# Fitting an Antibody Fv to an Acidic, Greasy Helical Face

The surface covered here mixes two characters. Most of it is helical, with acidic side chains set among hydrophobic ones, and a strand and nearby loops complete the patch. A binder must therefore satisfy charge and bury grease within a small area. The target is a SpoIIAA-like protein from Flavobacteriaceae, possibly one domain of it. The binder is an antibody Fv, made of a heavy-chain domain (VH) and a light-chain domain (VL). Structures and binding outcomes alike are computed, the latter from a predicted interface score, and nothing has been measured.

Target sequence: MNIIDSPVNSKIIATYTISIGKIYIFDCYVVAEYNEGLHLSFDDYEDVINIIDMHFANRKFGYIANRVNSYSFLLTDAHKYHKALPNLHVYAVVYYSTLARQNVDLENRFFQFNRESFSELSSAIEWVKMAMSKIKETQC

Starting design: VH: QVQLVESGGNVVQPGRSLRLSCTASGFTFSNHVMHWVRQAPDKGLEWVAIIFKSEGPKFYADSVKGRFTISRDNSKDTLYLQMNSLRAEDTAVYYCAKKNSALGLLQVAGVWGQGTTVTVSS VL: DIQMTQSPSTLSASVGDRVTITCRASQSIGMSLAWYQQKPGKAPKLLIYKASNLASGVPSRFSGSGSGTEFTLTISGLQPDDFATYYCQQRLGSGTFGQGTKVEIK

Residues are numbered sequentially along each chain. On the target, E46, D47 and D53 supply negative charge, while Y16, I18, F42, I49, I51 and M54 supply hydrophobic surface. N50 and N58 add polar groups.

In the starting design, CDR-H2 of VH does much of the work. F52 lies against target D47, N50 and I51; P57 covers Y16, I18 and I51; F59 sits on Y16 and M54. K53 forms a salt bridge with E46, and S54 hydrogen-bonds D47. From CDR-H3, K99 also pairs with E46, and L106 rests on N50 and M54. In CDR-L3 of VL, R91 forms a salt bridge with D53, and L92 contacts A57 and N58.

Each trial below modifies the template, meaning the best design so far.

## Trial 1: VH V33P + P57T

The binder with V33P + P57T should, by prediction, bind the target far less avidly than the template, which stays unchanged. V33, in CDR-H1, only grazes target E46 and N50, whereas P57, in CDR-H2, covers Y16, I18 and I51. The variant has no reliably predicted placement, so its new contacts cannot be read. One possible reason is that threonine brings a polar hydroxyl to a largely hydrophobic spot, but the pair does not show which substitution does the harm.

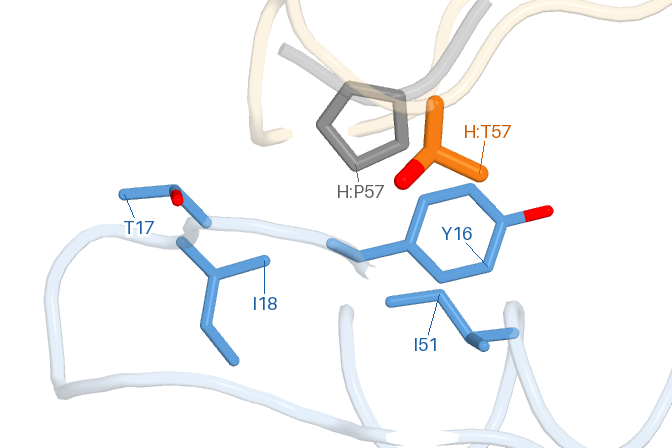
VH P57T beside target Y16, T17, I18 and I51, with the old side chain in gray, the new one in orange and the target's residues in blue. Only one of the repeated predictions is pictured each time, with dashes for its possible hydrogen bonds; the description keeps to bonds found in a majority of the models.

## Trial 2: VH L105G + VL L92S

With L105G + L92S, the predicted affinity of the binder for the target rises, and both substitutions enter the template. L105, in CDR-H3, has no steady contact with the target, and G105 merely brushes N50. In CDR-L3, L92 loses its packing against A57 and N58 when it becomes serine. These contacts do not explain the gain, and the trial cannot divide the credit.

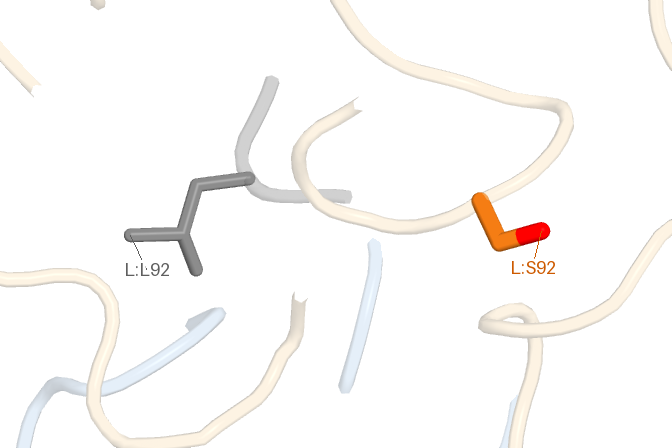
VL L92S, with the old binder laid onto the new pose and no target residue close enough to be drawn.

## Trial 3: VH F59L

In the model, F59L appears to compromise binding severely, so the template keeps F59. This CDR-H2 phenylalanine sits on target Y16 and M54. Leucine is also hydrophobic, but it is smaller and has no aromatic ring. Losing that flat, broad surface may be what hurts, though the variant's position is too uncertain to show which contacts remain.

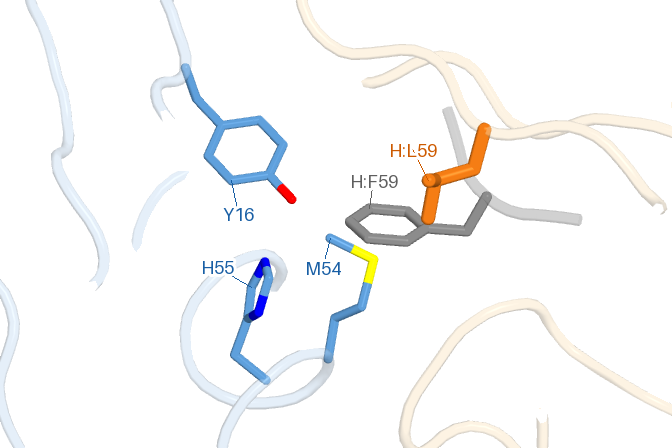
VH F59L beside target Y16, M54 and H55.

## Trial 4: VH F52N + F59W

The F52N + F59W variant is predicted to bind the target much less tightly than the template, which again stands. Before the change, F52 contacts D47, N50 and I51, while F59 contacts Y16 and M54. Afterward, neither new residue can be placed with confidence. Asparagine puts a polar side chain where a hydrophobic one had met I51, a plausible cost. Tryptophan keeps an aromatic surface at 59 but is bulkier, and its own effect cannot be separated here.

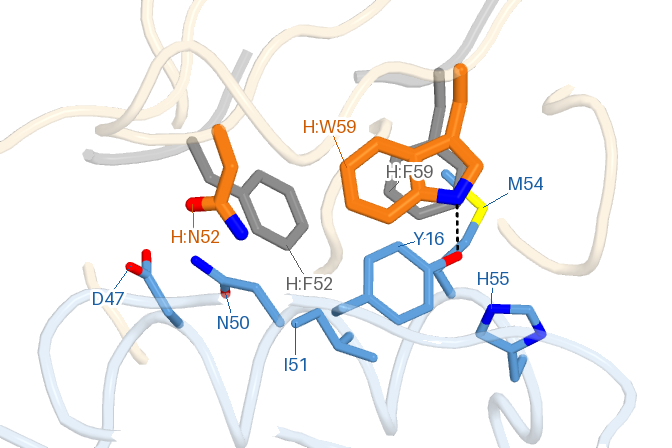
VH F52N and F59W beside target Y16, D47, N50, I51, M54 and H55.

## Trial 5: VL R91T

Relative to the template, R91T seems to favor complex formation with the target, again by prediction, and it is carried forward. The salt bridge between R91 and target D53 in the starting design is already absent from the current template, where R91 just grazes D53. T91 does the same. Elsewhere, the VH framework residue W47 now rests on M54. Perhaps a long, charged side chain without a firm partner is a burden that the small, neutral threonine avoids.

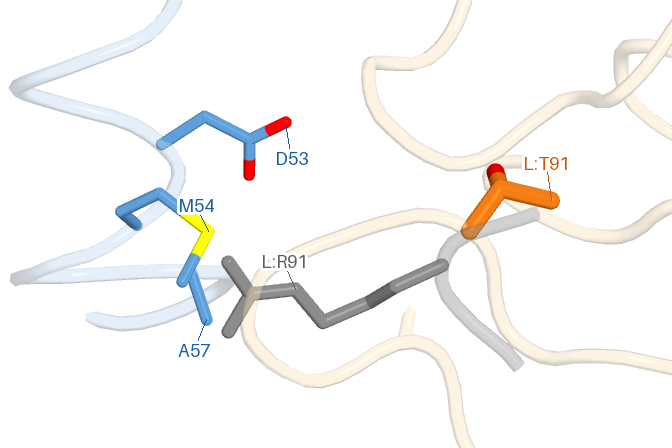
VL R91T beside target D53, M54 and A57.

## Trial 6: VH I50L + VL I29M

Against the template, I50L + I29M likely loses on predicted binding, and neither substitution is kept. In CDR-H2, residue 50 makes only slight contact with target M54, as isoleucine or as leucine. In CDR-L1, I29 grazes N58, while M29 gains a backbone hydrogen bond to it. Meanwhile, VH S54 loses its side-chain hydrogen bond to D47. With one bond gained and another lost, the contacts do not settle why the pair fares worse.

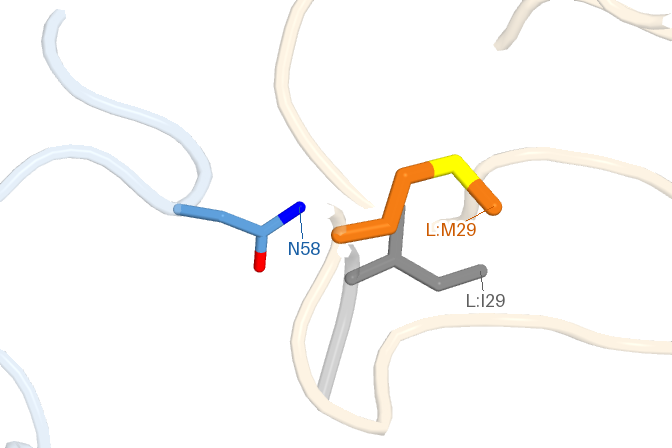
VL I29M beside target N58.

## Trial 7: VH F52L

The binder with F52L should bind the target far more avidly than the template, according to the prediction, and L52 is carried forward. Leucine lies against the same three target residues as phenylalanine did: D47, N50 and I51. Two neighbors gain contacts: the backbone of K53 hydrogen-bonds D47, and F59 now reaches I51. A plausible reading is that leucine stays hydrophobic while its smaller size lets the rest of CDR-H2 settle closer.

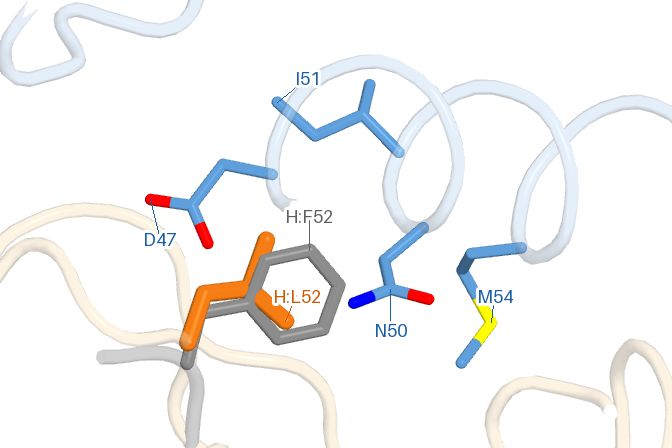
VH F52L beside target D47, N50, I51 and M54.

## Trial 8: VL S28I

With S28I, the predicted affinity of the binder for the target stays where it was, and the template keeps S28. This CDR-L1 residue brushes target N58 both before and after. Swapping a small polar side chain for a larger hydrophobic one probably matters little where contact is so slight.

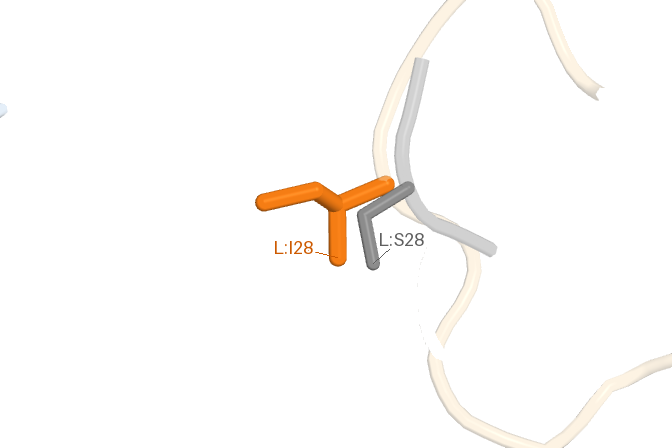
VL S28I, with no target residue close enough to be drawn.

## Trial 9: VH S54H

S54H appears to be neutral for predicted binding, and the template keeps S54. The serine touches target I18, its side chain hydrogen-bonds both D47 and the backbone of S19, and its own backbone hydrogen-bonds D47. H54 gives up these interactions and lies against S19 instead, while neighboring K53 gains packing against D47. The new contacts may roughly offset the lost ones.

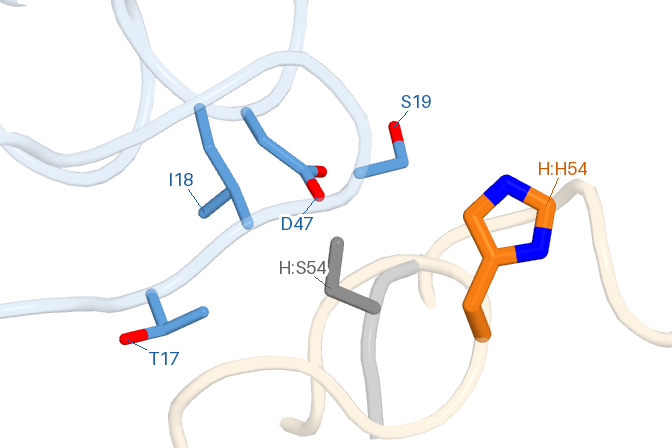
VH S54H beside target T17, I18, S19 and D47.

## Trial 10: VH L106F

The L106F variant is predicted to bind the target less tightly than the template, so L106 remains. In CDR-H3, both leucine and phenylalanine contact target N50, D53 and M54. What disappears is the backbone hydrogen bond from residue 106 to D53. The bulkier aromatic ring may disturb the loop enough to cost that bond.

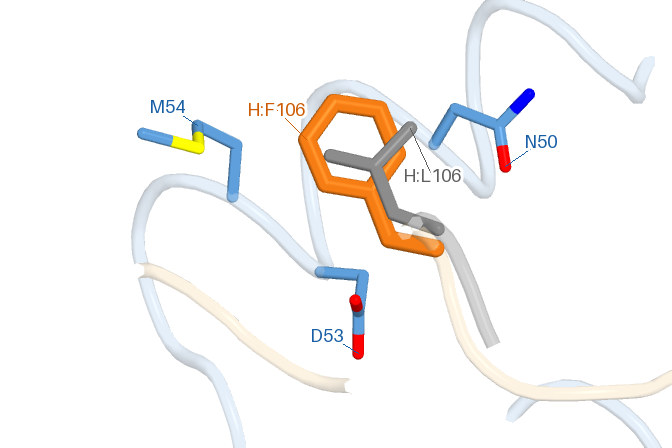
VH L106F beside target N50, D53 and M54.

## Trial 11: VL I29V

Relative to the template, I29V seems to leave complex formation with the target unaffected in the prediction, and I29 is retained. The substitution trims a hydrophobic side chain in CDR-L1 only slightly. V29 gains a backbone hydrogen bond to target N58, where I29 had made only passing contact. That extra bond evidently brings no clear predicted benefit.

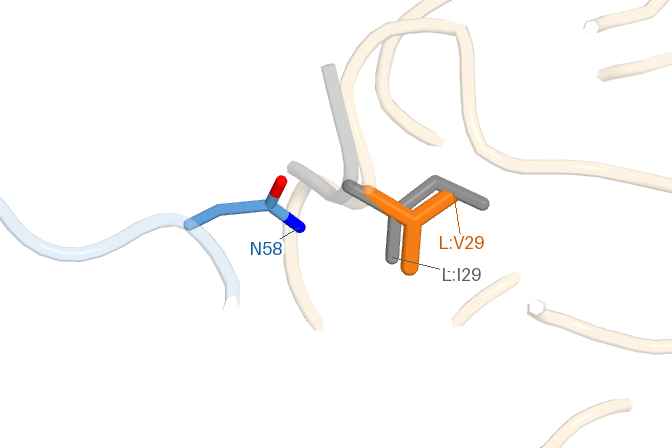
VL I29V beside target N58.

## Trial 12: VL S28Q + S32T

Against the template, S28Q + S32T likely ties on predicted binding, and the template is unchanged. Both CDR-L1 positions skim target N58 before and after. The substitutions stay polar and uncharged, and with contact this light there is probably little to gain or lose.

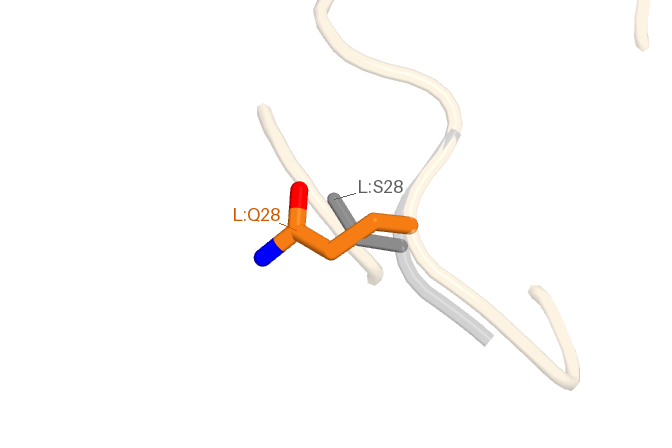
VL S28Q, with no target residue close enough to be drawn.

## Trial 13: VH G104P + L106K + VL S94Y

The binder with G104P + L106K + S94Y should bind the target more avidly than the template, as modelled, and all three substitutions are carried forward. In CDR-H3, G104 lacks steady contact, but P104 covers target F42 and I49. K106 gives up leucine's packing and its backbone bond to D53, keeping only light contact with N50, D53 and N58. In CDR-L3, S94 also lacks steady contact, whereas Y94 rests on M54.

Around them, VH I50 packs against M54, the backbone of G105 hydrogen-bonds N50, and the side chain of Q107 does too. VL S92 loses a hydrogen bond to D53. The added hydrophobic cover from P104 and Y94 may outweigh the losses, but the substitutions are not tested separately.

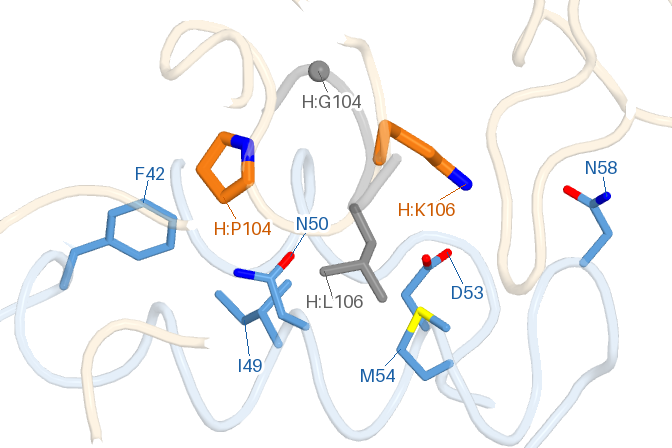
VH G104P and L106K beside target F42, I49, N50, D53, M54 and N58.

## Trial 14: VH P57V + VL K50N

With P57V + K50N, the predicted affinity of the binder for the target rises, and both substitutions join the template. V57 keeps the hydrophobic contact with target Y16 and I51 but leaves I18. In CDR-L2, residue 50 has no steady contact as lysine or as asparagine. K53 of VH gains packing against E46, while S54 loses its side-chain bond to the backbone of S19. These mixed changes do not clearly explain the gain or assign it to either substitution.

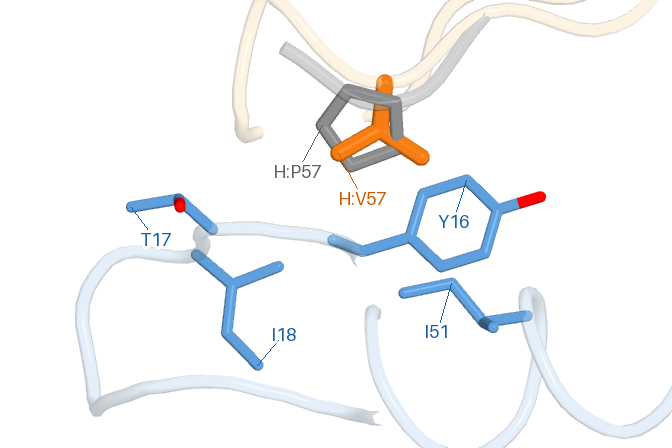
VH P57V beside target Y16, T17, I18 and I51.

## The final design

The last template is the overall best, predicted to bind far better than the starting design. It carries F52L, P57V, G104P, L105G and L106K in VH, and K50N, R91T, L92S and S94Y in VL.

Final design: VH: QVQLVESGGNVVQPGRSLRLSCTASGFTFSNHVMHWVRQAPDKGLEWVAIILKSEGVKFYADSVKGRFTISRDNSKDTLYLQMNSLRAEDTAVYYCAKKNSALPGKQVAGVWGQGTTVTVSS VL: DIQMTQSPSTLSASVGDRVTITCRASQSIGMSLAWYQQKPGKAPKLLIYNASNLASGVPSRFSGSGSGTEFTLTISGLQPDDFATYYCQQTSGYGTFGQGTKVEIK

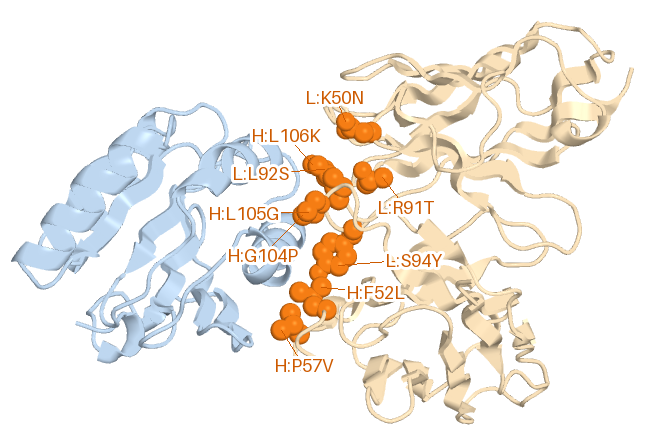
The whole final complex, with the target in pale blue, the binder in pale orange and the side chains that differ from the start as orange spheres.

## What this target wants from a binder

The predictions favor a hydrophobic CDR-H2 with an acid-seeking residue at its center. Position 52 of VH should be hydrophobic and not too bulky: leucine does far better than phenylalanine, while asparagine fails in a pair. Position 59 favors phenylalanine over Y16, I51 and M54; leucine alone fails badly, and tryptophan fails only alongside F52N. Position 57 seems to suit a nonpolar side chain, though both of its substitutions were tested in pairs.

K53, never varied, answers E46 with its positive charge and D47 through its backbone. Beside it, S54 hydrogen-bonds D47, but histidine is predicted to do equally well.

In CDR-H3, P104 offers cover for F42 and I49, and G105 and Q107 bond N50. Phenylalanine at 106 is best avoided; lysine is accepted there, but only within a successful trio. In CDR-L3, small T91 is favored over arginine, S92 reaches A57 and N58, and Y94 covers M54. CDR-L1 positions 28 and 29 tolerate the single changes tried, so they offer little leverage.

Above all, the predictions advise against giving up hydrophobic shape in CDR-H2, and against counting a new hydrogen bond at the edge as a gain in itself.